Client: What is the target, and where is the site?

Consultant: It is a DUF695 domain-containing protein from Bacteroidota, possibly just one domain of it. The site spans several strands, the neighboring loops and the N-terminus.

Client: The binder is a nanobody, numbered sequentially along its chain.

Target: MSQYIDSYYLVENRTLEVINTFFSKYLPSGKEELAMDYPFPQYSDTPQTIYHSVKELLLYLGNNPDSEYIIYFKNKDELSEIKQIVLQYTDDGKLIFGVSSIGNDPSSSKSIQLFREIKNFLNSHNACATIEEPPPTNSLDFVDFCDERYRI

Starting nanobody: QVQLVESGGGSVQAGGSLRLSCAASGTTSSLEVFGWFRQAPGKEREGVAALNAVYGTTYYADSVKGRFTVSLDNAKNTVYLQMNSLKPEDTALYYCAASEFLLRQPLHKNLYQYWGQGTQVTVSA

Predicted structure:
Amino acid sequence: MSQYIDSYYLVENRTLEVINTFFSKYLPSGKEELAMDYPFPQYSDTPQTIYHSVKELLLYLGNNPDSEYIIYFKNKDELSEIKQIVLQYTDDGKLIFGVSSIGNDPSSSKSIQLFREIKNFLNSHNACATIEEPPPTNSLDFVDFCDERYRI
Amino acid sequence: QVQLVESGGGSVQAGGSLRLSCAASGTTSSLEVFGWFRQAPGKEREGVAALNAVYGTTYYADSVKGRFTVSLDNAKNTVYLQMNSLKPEDTALYYCAASEFLLRQPLHKNLYQYWGQGTQVTVSA
Repeated sequence: MSQYIDSYYLVENRTLEVINTFFSKYLPSGKEELAMDYPFPQYSDTPQTIYHSVKELLLYLGNNPDSEYIIYFKNKDELSEIKQIVLQYTDDGKLIFGVSSIGNDPSSSKSIQLFREIKNFLNSHNACATIEEPPPTNSLDFVDFCDERYRI
Repeated sequence: QVQLVESGGGSVQAGGSLRLSCAASGTTSSLEVFGWFRQAPGKEREGVAALNAVYGTTYYADSVKGRFTVSLDNAKNTVYLQMNSLKPEDTALYYCAASEFLLRQPLHKNLYQYWGQGTQVTVSA
């Protein structure tokens, strides 16, 4: 039995401003990062650069549309319905927001309301909710993934 | 706050089987993902198998798919790696890892917070 509903939102604008606006709205009590150092390329044995703050990494990714990265954040507010945020930077200059929220039924009225609110806030045209199924990390496959899955 | 201890390593002939265990202790209720990694001499540590503790979803490297099985015993907080049809290329130090984050790419070592000390697996021709 699942404890989380995962929703994913493709957006065209991946600037630091978009990210900060999202966190101010949905994680106002702050966030906890998975890592303290951010190698680039992310999984290279010999990274070209290591960023020592997430802000520097996000600024670089916003200005470098060919760059891919996945970044994990937990909500510091333990009482919030929203528990985890994932930022997946795509290799074609886009961003997929991933939101993990409390629930086990993405078709419930509560889950649909949260999904629609976030989708509208992000102005996302390609979004879906799932349980247990991570989406593709590139934008074209992501659109196909959403077309085949739960849409609201 | 979390400790991971591997066991079950040893020597076996090619074609044989071994089962590795990873006992988790401490604040284990916060763990979302478990992973098995291995490191052969002179090589980078690589992902072998992983398991989402919440959904039960499993992930495997292509080199072990169909031969290795990862599983979790929630009552014992113990993760297993069943290794069948072993090859000399599987010879390595095997590590258990865990994360408090719900990982989307759980075969990447950079995403794990807790690590065991490793257990040696040696497969002779």

Consultant: All structures and binding outcomes here are computed, not measured. Each mutant is compared with the current lead, initially the starting nanobody.

Client: What happens with Y55W in CDR2 plus L111K in CDR3?

Consultant: The pair is predicted to be strongly deleterious. Binder Y55 normally lies against target S2, Y4, I131 and E132, and binder L111 against target Y72. The mutant has no reliable pose. Either the larger ring or the new charge could be responsible.

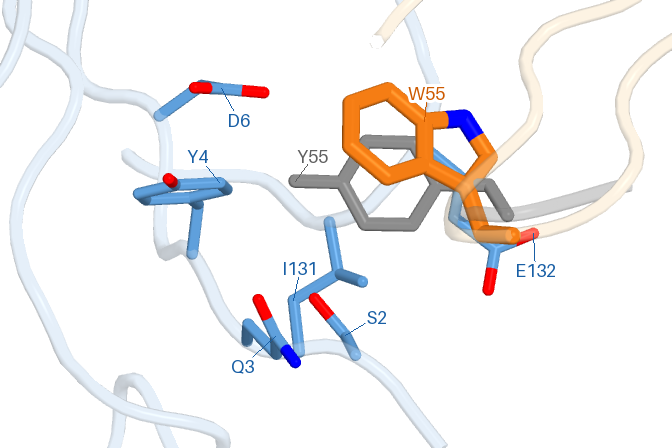
Y55W overlaid on the earlier pose near target Y4, I131 and E132, with the old side chain gray, the new one orange and target residues blue. Only one of the repeated predictions is pictured each time, with dashes for its possible hydrogen bonds; the discussion ignores those that don't recur across predictions.

Client: And F101Q, in CDR3?

Consultant: It is predicted to be very harmful. Binder F101 nestles among target E33, L34, Y72, F73 and K74, and with glutamine no convincing complex forms. A flexible polar amide probably cannot replace the ring's broad nonpolar surface.

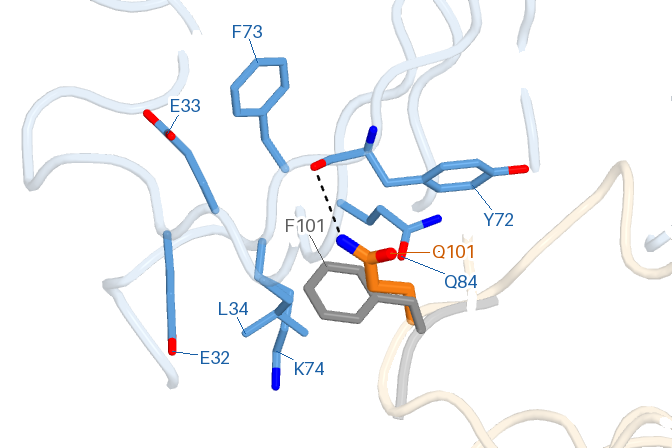
F101Q with target L34, Y72, F73 and K74.

Client: What about Q105P, further along that loop?

Consultant: That is predicted to be harmful. Binder Q105 rests on target Y43 and hydrogen-bonds to it, while proline only grazes target Y72 and P134. Binder R104 also loses its hydrogen bond to target Y8, so proline may disturb its neighbors too.

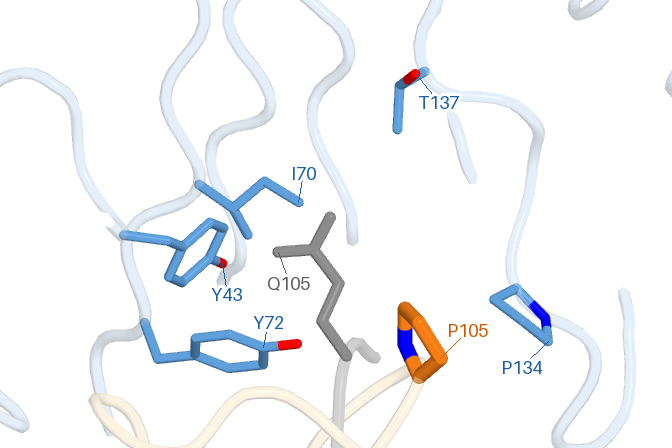
Q105P with target Y43, Y72 and P134.

Client: How does L111F fare?

Consultant: The swap is predicted to be neutral. Leucine contacts target Y72, and phenylalanine also reaches target L34, Y43 and I70. This hydrophobic patch seems to have room for a ring without rewarding it.

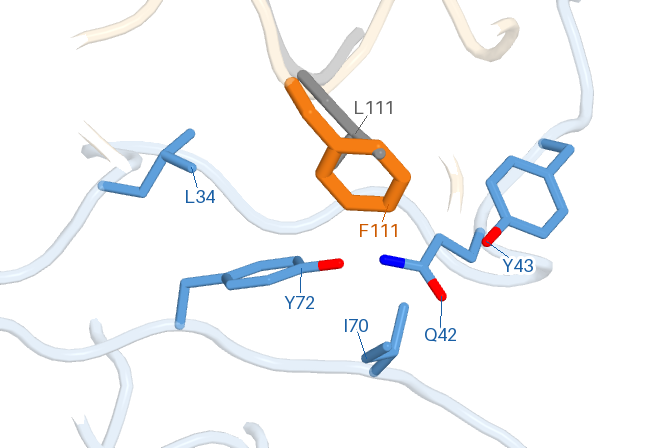
L111F with target L34, Y43, I70 and Y72.

Client: What does F101E do?

Consultant: It is predicted to be severely deleterious. The ring's packing around target L34, Y72 and F73 is gone, and the pose becomes uncertain. Burying a carboxylate there is probably costly, even with target K74 nearby.

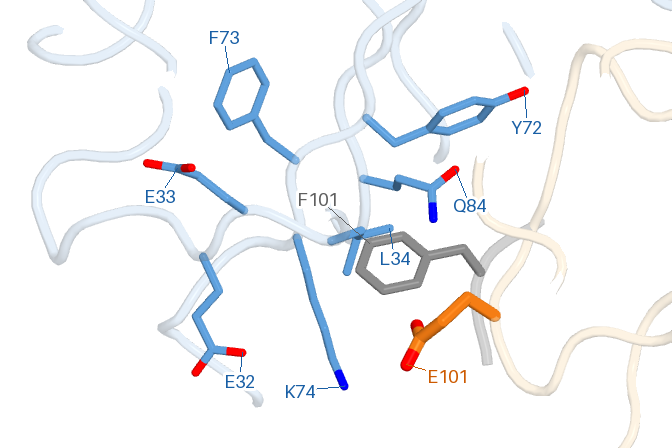
F101E with target L34, Y72, F73 and K74.

Client: And E100D, next door?

Consultant: This mutation is predicted to be highly beneficial, and it enters the current lead. The shorter acid keeps the backbone hydrogen bond to target K74, though it sits near the like-charged target E32. Binder R104 gives up its polar links to target D6 and Y8 but gains packing on target V86, and binder L111 reaches target L34. The loop may settle better, but these contacts don't explain so large a gain.

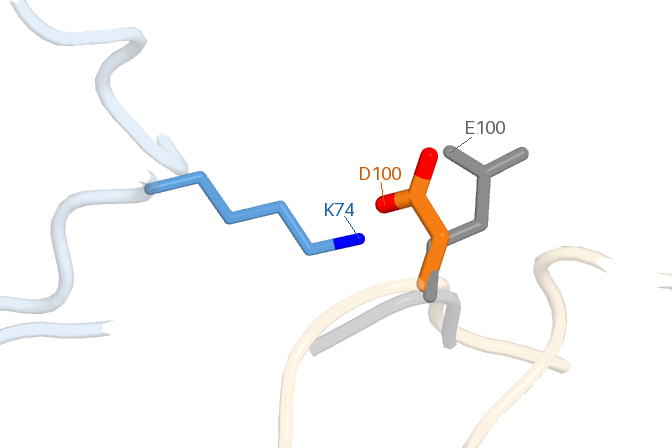
E100D with target K74.

Client: What about L102F, also in CDR3?

Consultant: It is predicted to be very harmful. Both side chains lie on target Y4, and the backbone hydrogen bond to target Q84 survives. The ring adds packing on Q84, but binder E32 and V54 lose their contacts with target Y4. Despite gains elsewhere, the bulk may unsettle this corner.

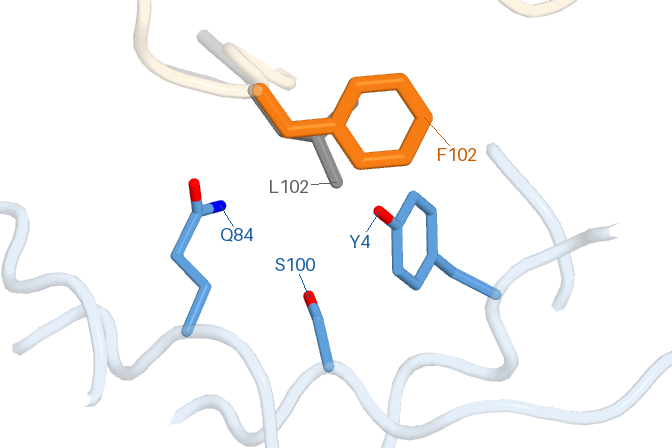
L102F with target Y4, Q84 and S100.

Client: How about E32L, in the binder's CDR1?

Consultant: That is predicted to be helpful, so it joins E100D in the current lead. The glutamate hydrogen-bonds to target Y4, whereas leucine has no lasting contact with the target. The contacts don't explain the gain, though shedding a charge beside an acidic target could contribute.

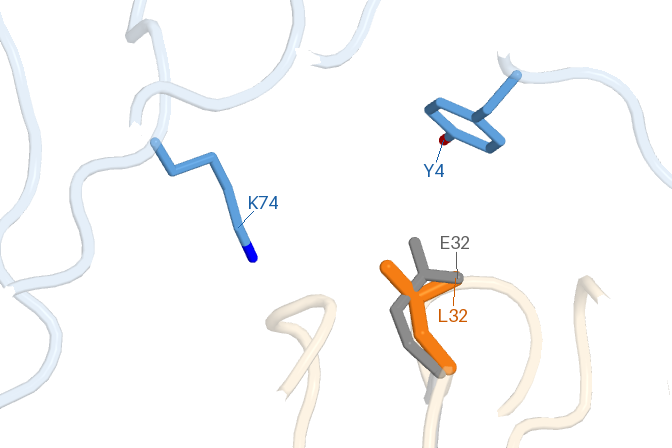
Binder E32L with target Y4 and K74.

Client: And F101N?

Consultant: Asparagine is predicted to be strongly deleterious. No dependable pose remains once the ring leaves target L34, Y72 and F73. Like glutamine and glutamate, it is presumably too polar and too small for this spot.

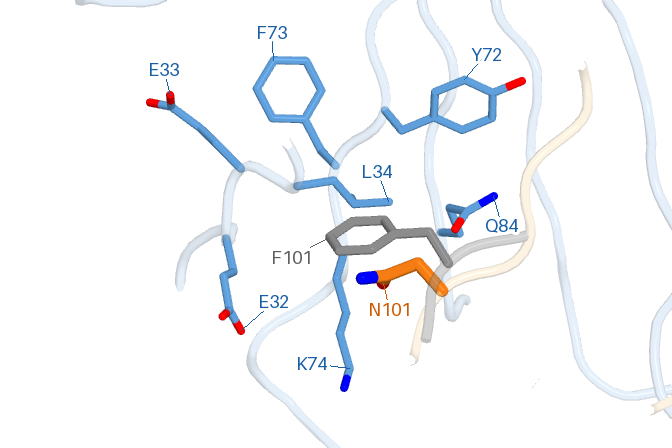
F101N with target L34, Y72, F73 and K74.

Client: What happens with L102M and L103P together?

Consultant: Together they are predicted to be very harmful. Methionine keeps leucine's contacts with target Y4 and Q84, but proline largely loses the packing of binder L103 on target Y72. Proline is the likelier cause, though this mutant cannot separate them.

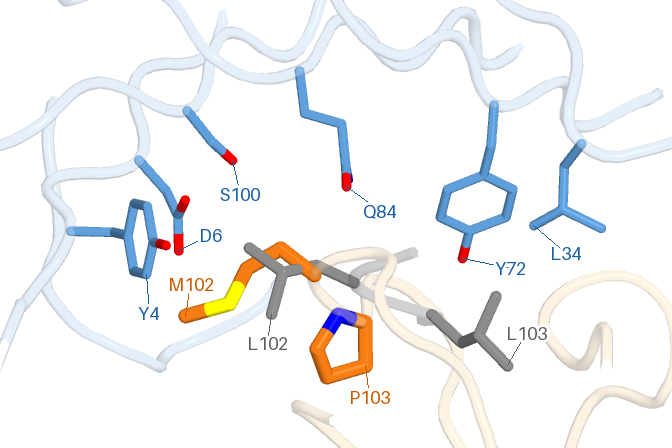
L102M and L103P with target Y4, Y72 and Q84.

Client: And F101I with L103T?

Consultant: The combination is predicted to be severely deleterious. Both original binder residues press on target Y72, and the mutant cannot be placed with confidence. Smaller, beta-branched side chains may cover that tyrosine poorly, but neither can be singled out.

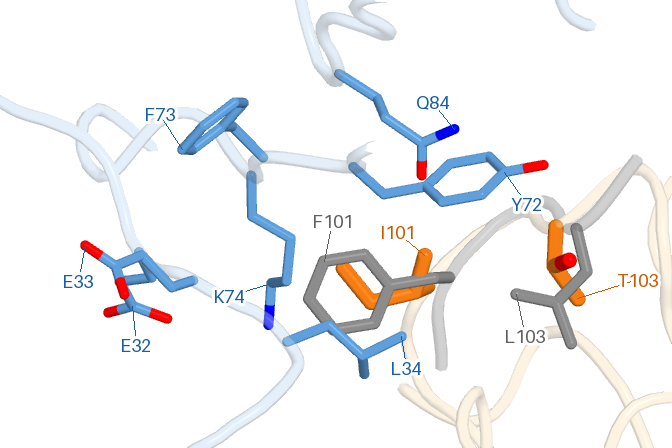
F101I and L103T with target L34, Y72, F73 and K74.

Client: What does L102Y do?

Consultant: Tyrosine is predicted to be very harmful. It retains leucine's contacts with target Y4 and Q84 and adds a hydrogen bond to target D6. However, binder V54 leaves target Y4, and binder R104 shifts away from target Q88 and P135. As with phenylalanine, the ring probably crowds its surroundings.

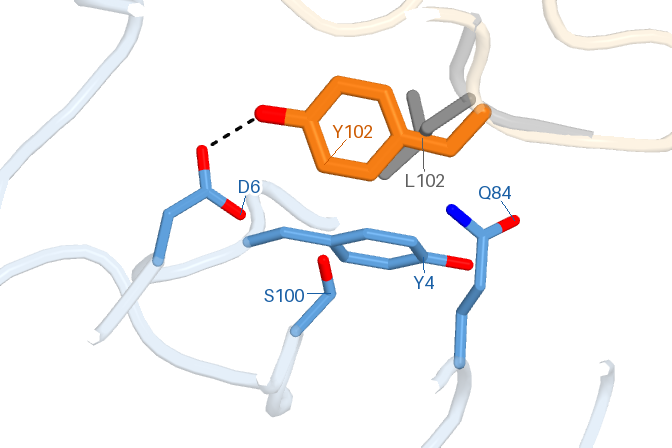
L102Y with target Y4, D6 and Q84.

Client: How does Y55E fare?

Consultant: It is predicted to be strongly deleterious. In the current lead, binder Y55 covers target S2, I131 and E132 and hydrogen-bonds to target D6. Glutamate keeps only E132 of these and adds target Q3. Lost ring packing and repulsion from E132 are plausible causes. Binder D100 also loses the salt bridge it now makes with target K74.

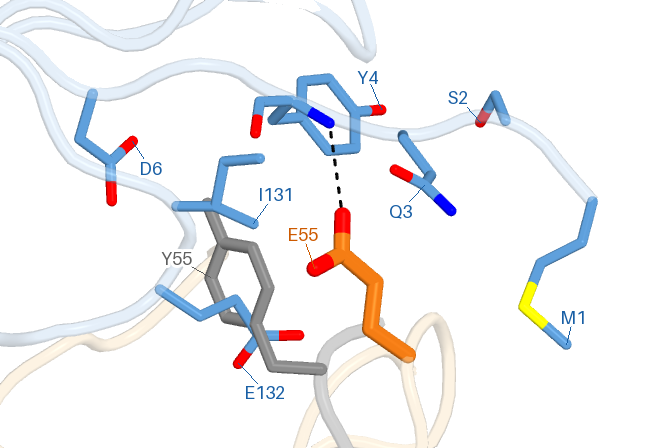
Y55E with target Q3, D6, I131 and E132.

Client: What about R104W, in CDR3?

Consultant: That is predicted to be harmless, with no clear gain. Arginine lies along target Y8, V86, P134 and P135, its backbone hydrogen-bonded to target Y72. Tryptophan preserves all this and reaches target I70, I96 and G98, suggesting that the charge is dispensable. Losing the side-chain hydrogen bond to target Q88, and binder Q105's packing on target Y43 and I70, may offset the extra surface.

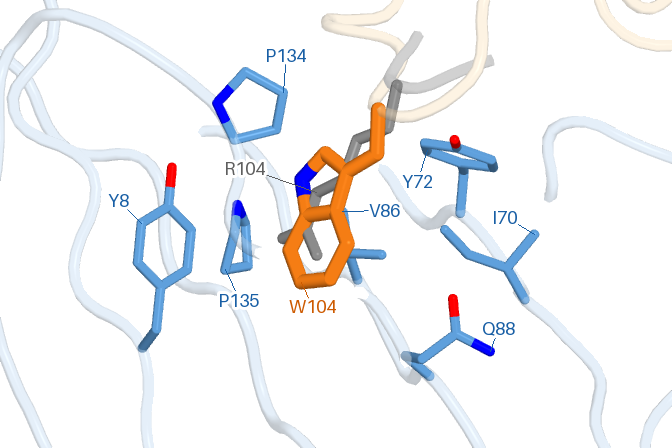
R104W with target Y8, Y72, V86 and P134.

Client: And L102F again, now alongside E32L?

Consultant: Here it is predicted to be harmful, though less so than before. The ring keeps leucine's contacts and adds packing on target Q84 and S100. No lost contact explains the result, but it fits a poor tolerance for rings at this position.

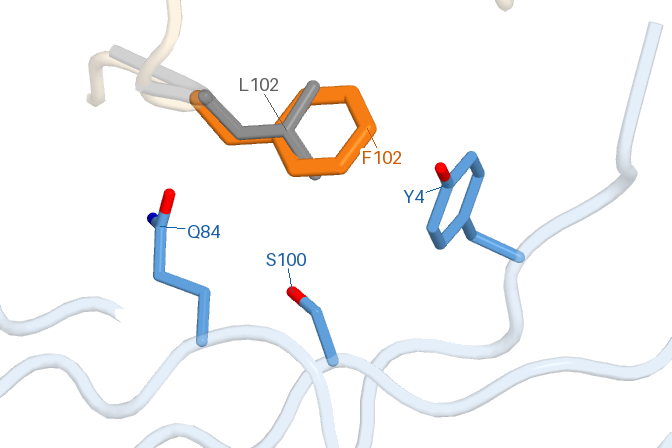
L102F with target Y4, Q84 and S100.

Client: What happens with S29G in CDR1 plus N52T in CDR2?

Consultant: The pair is predicted to be beneficial, and both pass into the current lead. Neither original residue holds a steady contact with the target, nor does the glycine. Threonine, however, sits against target E132 and hydrogen-bonds to it, while binder A53 and V54 gain packing on the target's N-terminus. That hints at threonine, but glycine's flexibility could also matter.

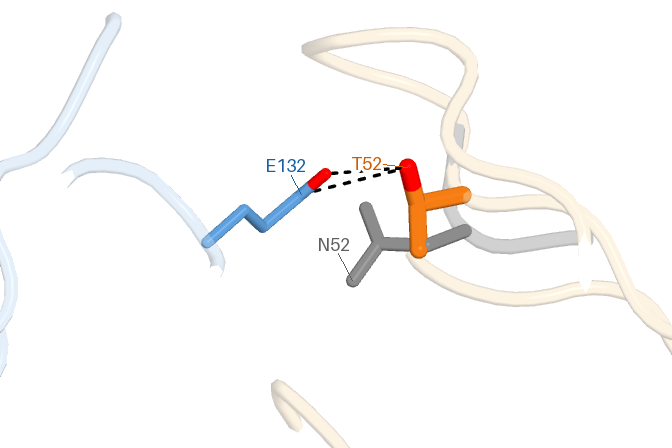
N52T with target E132.

Client: And L102M alone?

Consultant: It is predicted to be neutral. Methionine preserves leucine's contacts with target Y4 and Q84 and extends to target S100, so a flexible chain seems to fit where rings struggle. This points toward L103P in the earlier pair, although the background differs.

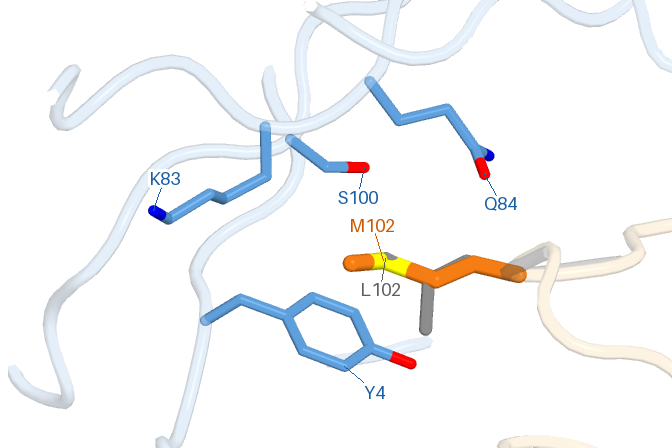
L102M with target Y4, Q84 and S100.

Client: Which design is best overall?

Consultant: The one carrying S29G, E32L, N52T and E100D. It is predicted to bind far better than the start, with a confidently modelled interface.

Final nanobody: QVQLVESGGGSVQAGGSLRLSCAASGTTGSLLVFGWFRQAPGKEREGVAALTAVYGTTYYADSVKGRFTVSLDNAKNTVYLQMNSLKPEDTALYYCAASDFLLRQPLHKNLYQYWGQGTQVTVSA

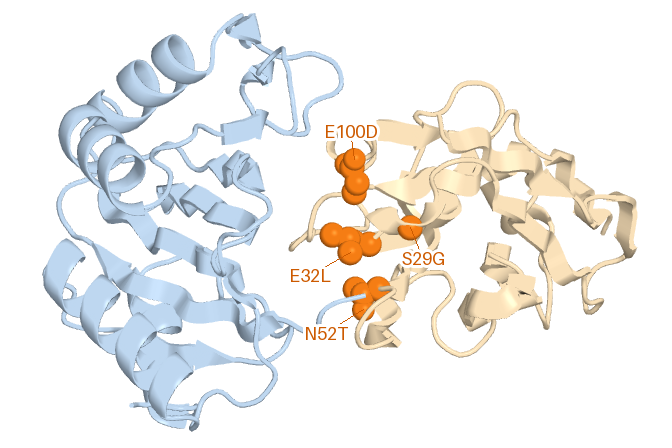
The final complex, with the target pale blue, the binder pale orange and side chains that differ from the start as orange spheres.

Client: So what does this target want from a binder?

Consultant: The predictions favor a CDR3 that hydrogen-bonds through its backbone to target Y72, K74 and Q84 and covers the surrounding nonpolar surface. On the binder, that means aspartate at 100, phenylalanine at 101, leucine or methionine at 102, and leucine at 103. Position 104 accepts arginine or tryptophan over target Y8 and V86, glutamine at 105 suits target Y43, and 111 takes leucine or phenylalanine.

In CDR2, they favor tyrosine at 55 against target I131 and E132, with threonine at 52, tested only together with glycine at 29. At binder position 32, leucine is preferred to glutamate.

They disfavor polar replacements at 101, rings at 102, glutamate at 55, and proline at 105 and probably 103. Extra contacts alone are a poor guide, since several larger side chains touch more of the target with no predicted benefit.